# Substitutions in a minibinder against ZapA

The target is cell division protein ZapA from Gammaproteobacteria.

Target sequence: MAKKLPYRAVTASGNQFEFEFPLHPDTASSVHVHNLLDVLLGTLDRELRHVPGVSNGDVLQALAMLLAVRTRILPGREEMLAGLSRELLESALAAAVSEPPGNLPPEQPREVH

Starting binder sequence: SLEARIRALQKILKALQKIEAKYKAKLAKSKSTAERRKLEDILDGIGRAERFTEFKIAMLKQDLAAQQQ

Predicted structure:
Amino acid sequence: MAKKLPYRAVTASGNQFEFEFPLHPDTASSVHVHNLLDVLLGTLDRELRHVPGVSNGDVLQALAMLLAVRTRILPGREEMLAGLSRELLESALAAAVSEPPGNLPPEQPREVH
Amino acid sequence: SLEARIRALQKILKALQKIEAKYKAKLAKSKSTAERRKLEDILDGIGRAERFTEFKIAMLKQDLAAQQQ
Repeated sequence: MAKKLPYRAVTASGNQFEFEFPLHPDTASSVHVHNLLDVLLGTLDRELRHVPGVSNGDVLQALAMLLAVRTRILPGREEMLAGLSRELLESALAAAVSEPPGNLPPEQPREVH
Repeated sequence: SLEARIRALQKILKALQKIEAKYKAKLAKSKSTAERRKLEDILDGIGRAERFTEFKIAMLKQDLAAQQQ
């Protein structure tokens, strides 16, 4: 059974999105992947709380440039690393944007007591 | 056992959710910029702990499912 990395994101309006990202077979530590993902998203969310009016397109562009910069500075063959980065991004997007029948607009936030 | 570890983590998650609800209620009533920022920092920390606990539970459940095949 292939491993999945779960992640729950909460929007500013309180809507919850749950993801299950496939983990690449060569993943060295799912704990490191989870923690890095959580830090990056948390840092971005904090910035967006404090800076009004940041467009969604600007957010997406910055994230794409972040991946490109990080890929370029890694040691190794540049073309191979760029290929890996594209593969990882495509896999994550496919998982995140899957739309089963009945997938509807954002839901109300839920709290567990 | 995997089941026992999952149960222990679920108890921790419930405790975190109760604390989160307490601070969310305080934030909803707060009007001071300084107090709201402090409460948001606290809630950010609680949220990180909740997501990590959820992650650990999910990974153990995947291990358990694989063990039972």

All structures and binding effects here are predicted; none are measured.

## K to H at position 24, L to Y at position 27

Problem: Neither binder residue, both in helix 1, steadily touches the target. Are these substitutions expected to increase affinity?

Solution: No; essentially no change is expected. The new side chains also find no steady partner, so the starting design remains the current lead.

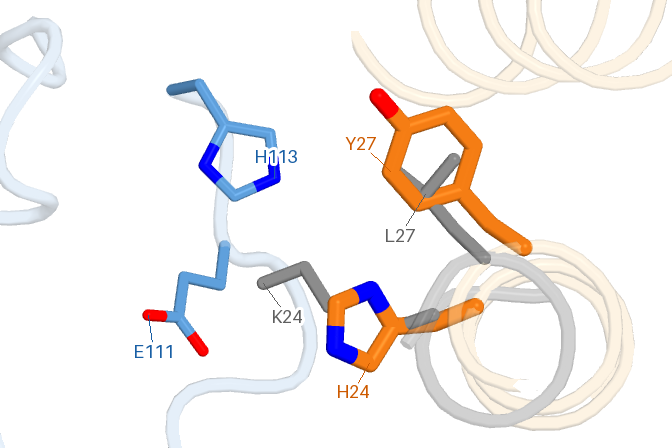
Binder positions 24 (K to H) and 27 (L to Y) near target E111 and H113, with old side chains gray, new ones orange and target residues blue. The close-ups each come from a single predicted structure, whose polar contacts are dashed; the discussion ignores those that don't recur across predictions.

## F to Q at position 52, F to K at 55, A to Q at 58

Problem: In binder helix 2, F52 rests on target V31 and H34, F55 on those plus P6 and S30, and A58 on P6. Is this mutant an upgrade?

Solution: No, a large predicted downgrade, with no reliable placement on the target. Polar replacements probably suit this largely nonpolar patch poorly.

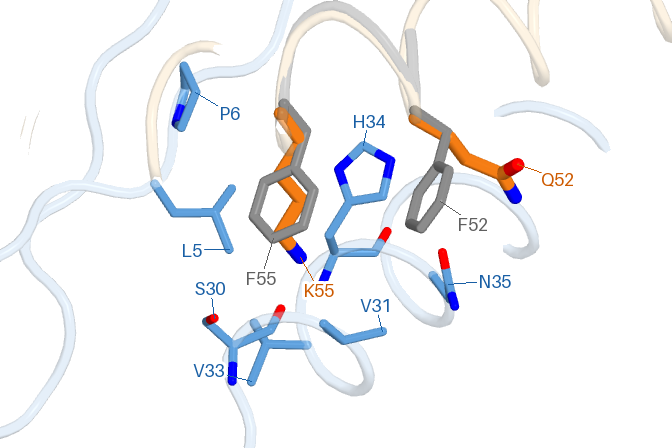
F to Q at 52 and F to K at 55, overlaid on the earlier pose near target P6, V31 and H34.

## K to H at position 24, T to L at 33, E to D at 40

Problem: None of these binder residues makes lasting target contact. Assess whether the substitutions damage binding.

Solution: They don't; predicted binding improves greatly, making this the current lead. Binder H24 lies against target Q108 and R110, while L33 grazes target V112. Binder D40 forms salt bridges with target R49 and R110, hydrogen-bonds to H50 and packs against V112. Engaging the target's C-terminal loop probably helps, though no substitution can take sole credit.

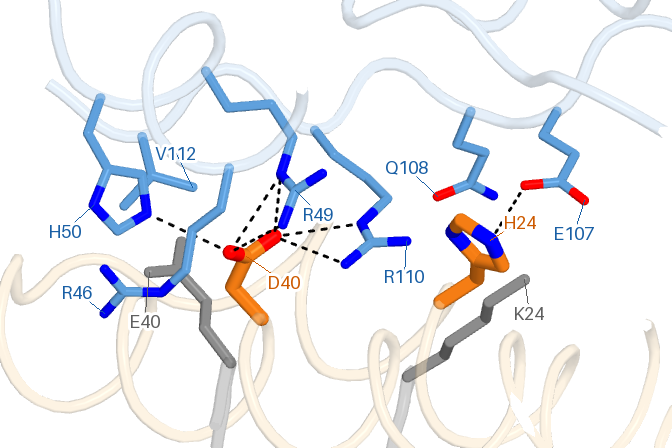
E to D at 40 and K to H at 24, near target R49, H50, Q108 and R110.

## L to Y at position 27

Problem: Binder L27 now leans on target R110. Is the substitution expected to increase affinity?

Solution: Yes, an increase is expected, and this becomes the current lead. The larger ring reaches target Q108, R110 and V112. Y27 made no contact earlier, so its value seems to depend on the loop lying alongside.

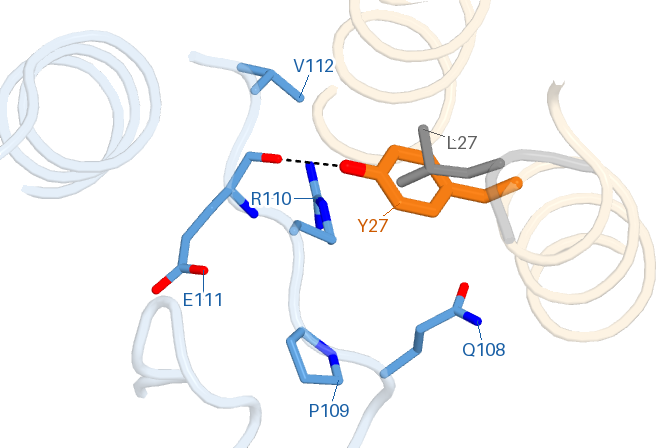
L to Y at 27, beside target Q108, R110 and V112.

## F to M at position 52, A to P at 58

Problem: Binder F52 contacts target H34, and binder A58 meets target P6. Is this mutant an upgrade?

Solution: No, a steep predicted downgrade, leaving the binding arrangement uncertain. Proline may distort helix 2, and methionine lacks a flat ring; either could be responsible.

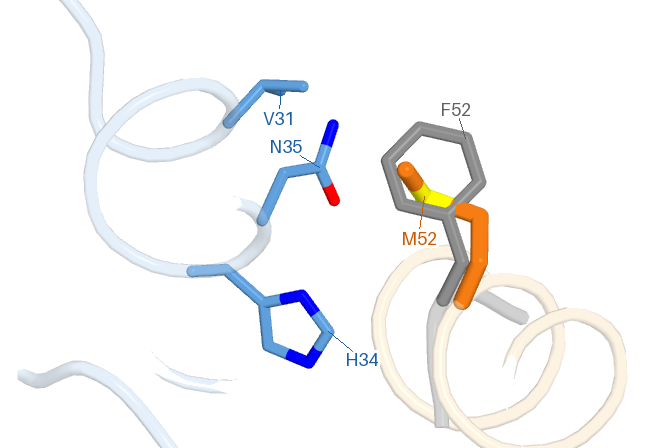
F to M at 52, near target V31, H34 and N35.

## A to S at position 28, F to R at 52

Problem: Binder A28 brushes target Q108, while binder F52 rests on target H34. Assess whether these substitutions damage binding.

Solution: They do; predicted binding suffers badly. Binder S28 hydrogen-bonds to target Q108, and R52 to target N35. These bonds may not repay the lost aromatic packing.

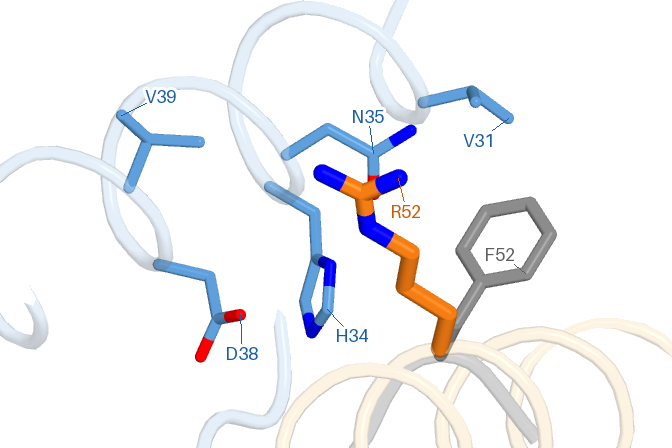
F to R at 52, near target H34 and N35.

## D to Y at position 44, E to L at 50

Problem: Binder D44 forms salt bridges with target R49 and R110, and binder E50 with target R8. Are these substitutions expected to increase affinity?

Solution: No; a large decrease is expected. Binder Y44 settles against target G42 and R46, while L50 has no lasting partner. Removing both acids from target arginines is the likely cost.

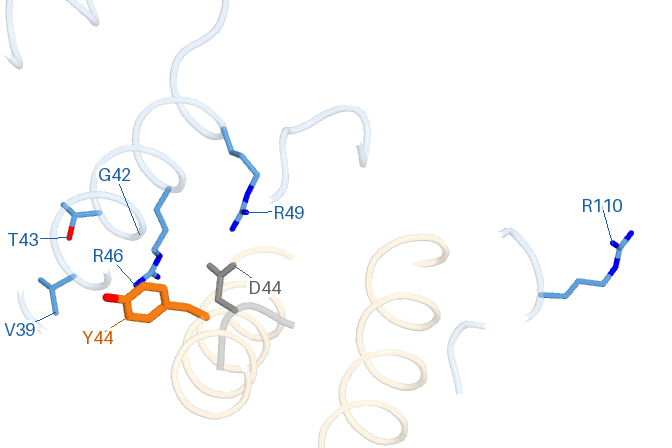
D to Y at 44, near target G42, R46, R49 and R110.

## Q to F at position 62

Problem: Binder Q62 hydrogen-bonds to the backbone of target K4. Is this substitution an upgrade?

Solution: No, a major predicted downgrade. The ring lies against target K3 but cannot make that hydrogen bond, and binder D63 loses its salt bridge to K3. Polar anchoring apparently matters here.

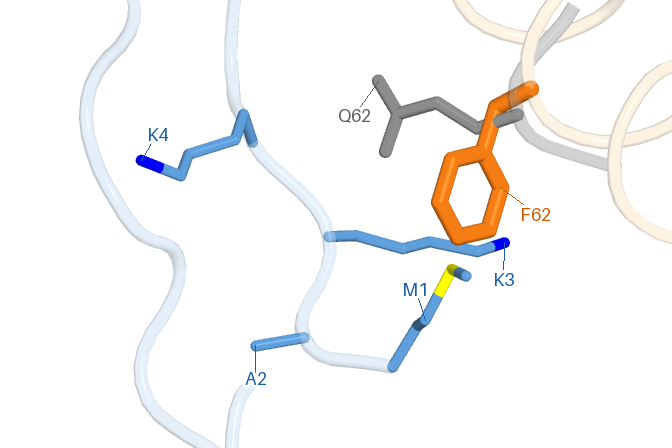
Q to F at 62, beside target K3 and K4.

## E to K at position 20, F to Y at 55

Problem: Binder E20 sits near the similarly charged target E107. Binder F55 nestles against target L5, S30, V31 and H34. Assess whether these substitutions damage binding.

Solution: They don't; predicted binding improves, and this becomes the current lead. Binder K20 forms a salt bridge with target E107, though it approaches the positive R8. Binder Y55 keeps aromatic packing and adds hydrogen bonds to target S30 and the V31 backbone. Either substitution, or both, may explain the gain.

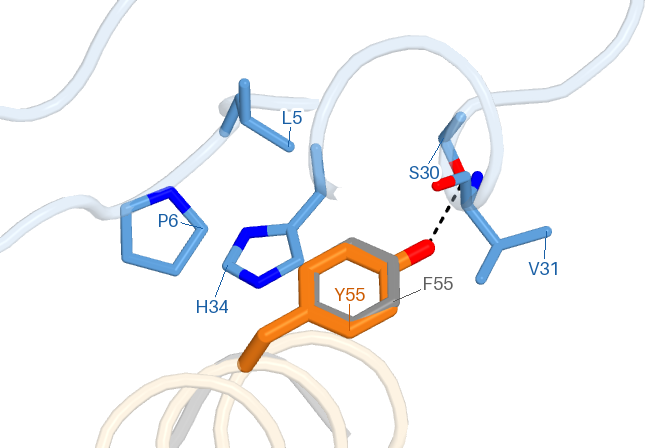
F to Y at 55, among target L5, P6, S30, V31 and H34.

## A to S at position 28, D to A at 40, Q to F at 62

Problem: Binder A28 grazes target Q108, D40 pairs with target R49 and R110, and Q62 bonds to target K4's backbone. Is this mutant expected to increase affinity?

Solution: No; a sharp decrease is expected, and no dependable pose emerges. F62 was already unfavorable alone, and losing the acid at 40 may compound that.

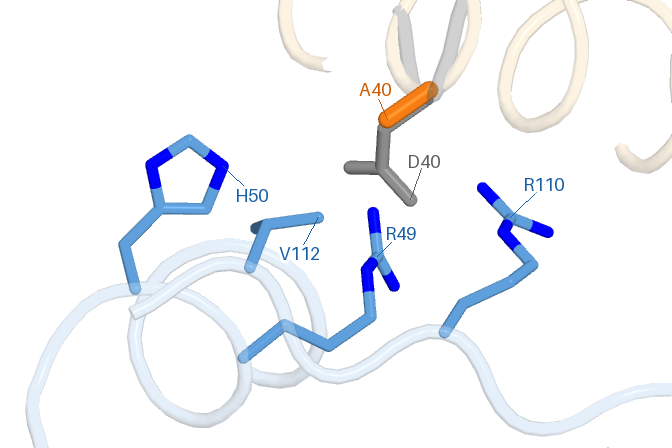
D to A at 40, overlaid on the earlier pose near target R49 and R110.

## D to Y at position 40, Q to Y at 62

Problem: Binder D40 bridges target R49 and R110, while binder Q62 holds target K4's backbone. Is this mutant an upgrade?

Solution: No, a severe predicted downgrade, without a convincing placement. Bulky rings probably cannot replace these polar links, though their separate costs are unknown.

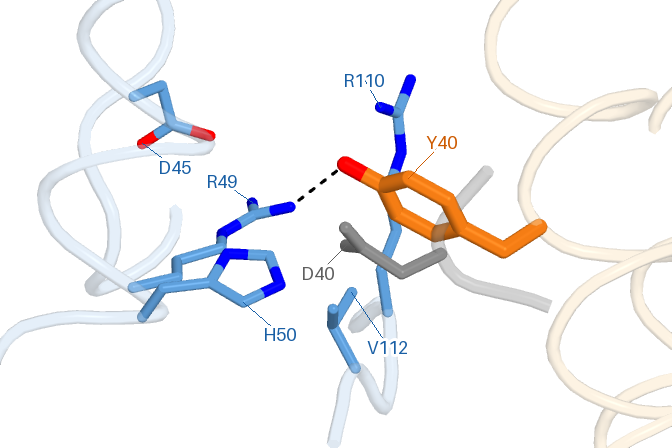
D to Y at 40, near target R49, H50 and R110.

## L to E at position 43

Problem: Binder L43 lies against target R110. Assess whether the substitution damages binding.

Solution: It does; predicted binding suffers greatly, although binder E43 keeps that contact and adds a salt bridge to it. The contacts don't explain this. Perhaps another acid crowds the charges of binder D40 and D44.

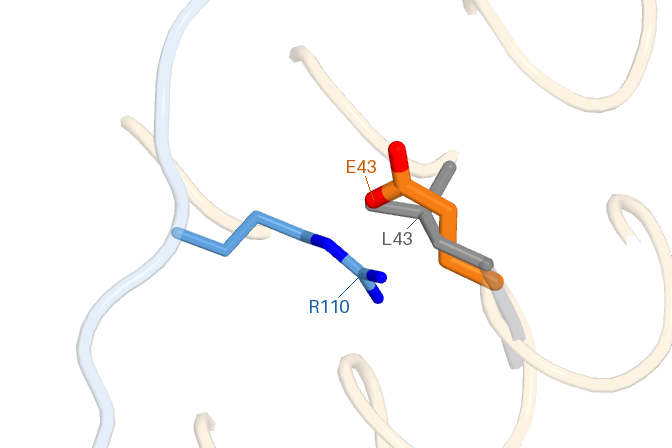
L to E at 43, beside target R110.

## L to R at position 43, Y to L at 55, D to I at 63

Problem: Binder L43 touches target R110, Y55 packs and hydrogen-bonds around target V31, and D63 pairs with target K3. Are these substitutions expected to increase affinity?

Solution: No; a large decrease is expected, with the binder's position unresolved. Charge repulsion at 43, the missing ring at 55 and the missing acid at 63 could each contribute.

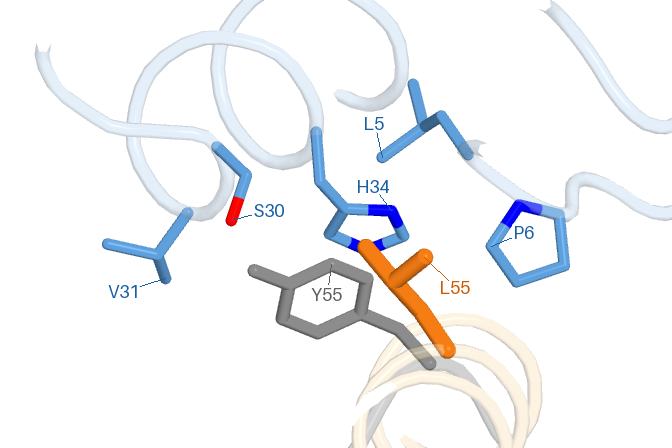
Y to L at 55, overlaid on the earlier pose near target S30, V31 and H34.

## R to Y at position 37, D to N at 44

Problem: Binder R37 rests on target H50 and V112, and binder D44 forms salt bridges with target R49 and R110. Is this mutant an upgrade?

Solution: No, a large predicted downgrade. Both positions keep their partners, but neutral N44 offers only hydrogen bonds. Lost charge is a plausible cause, though Y37 may share responsibility.

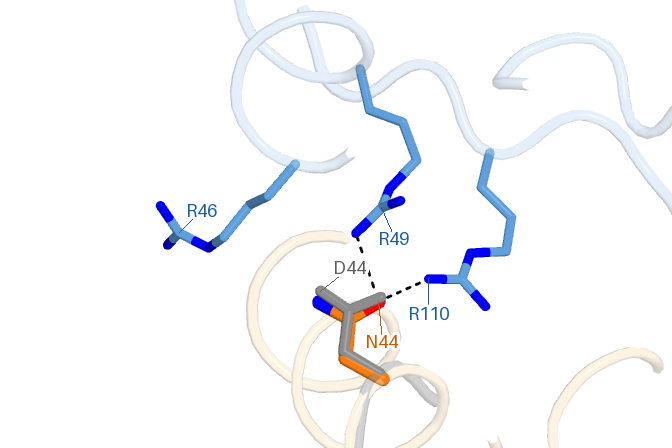
D to N at 44, near target R49 and R110.

## D to E at position 40

Problem: Binder D40 pairs with target R49 and R110, hydrogen-bonds to R110's backbone and touches V112. Assess whether the substitution damages binding.

Solution: It does; predicted binding suffers heavily. Binder E40 keeps target R49 and bonds to H50, but loses R110 and V112. The shorter acid seems better sized to hold the loop, which supports its role in the earlier triple mutant's gain.

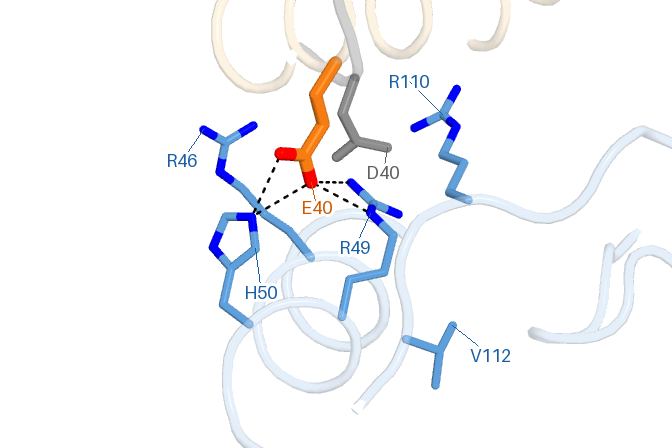
D to E at 40, near target R49, H50, R110 and V112.

## L to E at position 33, M to Q at 59

Problem: Binder L33 contacts target V112, and binder M59 lies along target K3. Are these substitutions expected to increase affinity?

Solution: No; a steep decrease is expected, and no trustworthy pose is found. Both substitutions make a nonpolar contact polar, which probably weakens packing.

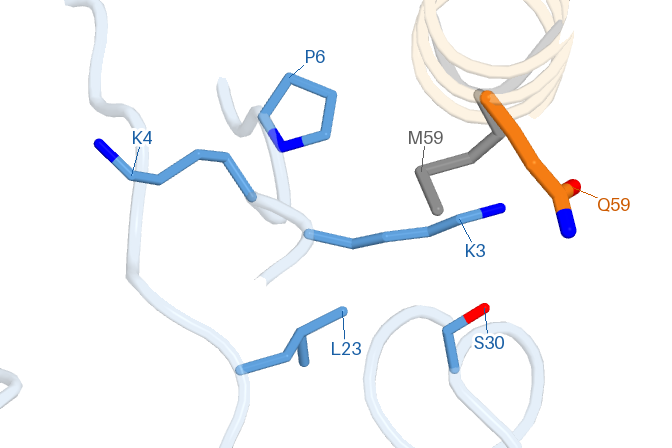
M to Q at 59, overlaid on the earlier pose near target K3 and K4.

## What the predictions favor

The best design overall carries K20, H24, Y27, L33, D40 and Y55, and is predicted to bind far better than the start.

Final binder sequence: SLEARIRALQKILKALQKIKAKYHAKYAKSKSLAERRKLDDILDGIGRAERFTEYKIAMLKQDLAAQQQ

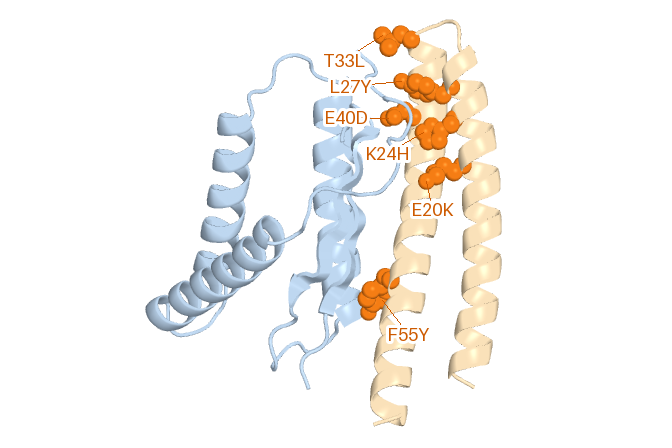
The final complex, with the target pale blue, the binder pale orange and side chains that differ from the start as orange spheres.

The predictions favor short acids at binder positions 40 and 44, facing target R49 and R110. Nonpolar L33 and L43 and aromatic Y27 pack against the target's C-terminal loop, with H24 and K20 also reaching it.

Farther along helix 2, they favor binder F52 and Y55 against target V31 and H34, small A58 against target P6, and Q62 bonding to target K4's backbone. Binder D41, E50, R51, E54 and D63 supply charges opposite to their target partners, although their individual worth is untested.

The clearest things to avoid are glutamate at binder position 40 or 43 and phenylalanine at 62. Combined substitutions also argue against removing the rings at 52 and 55 or the acid at 44.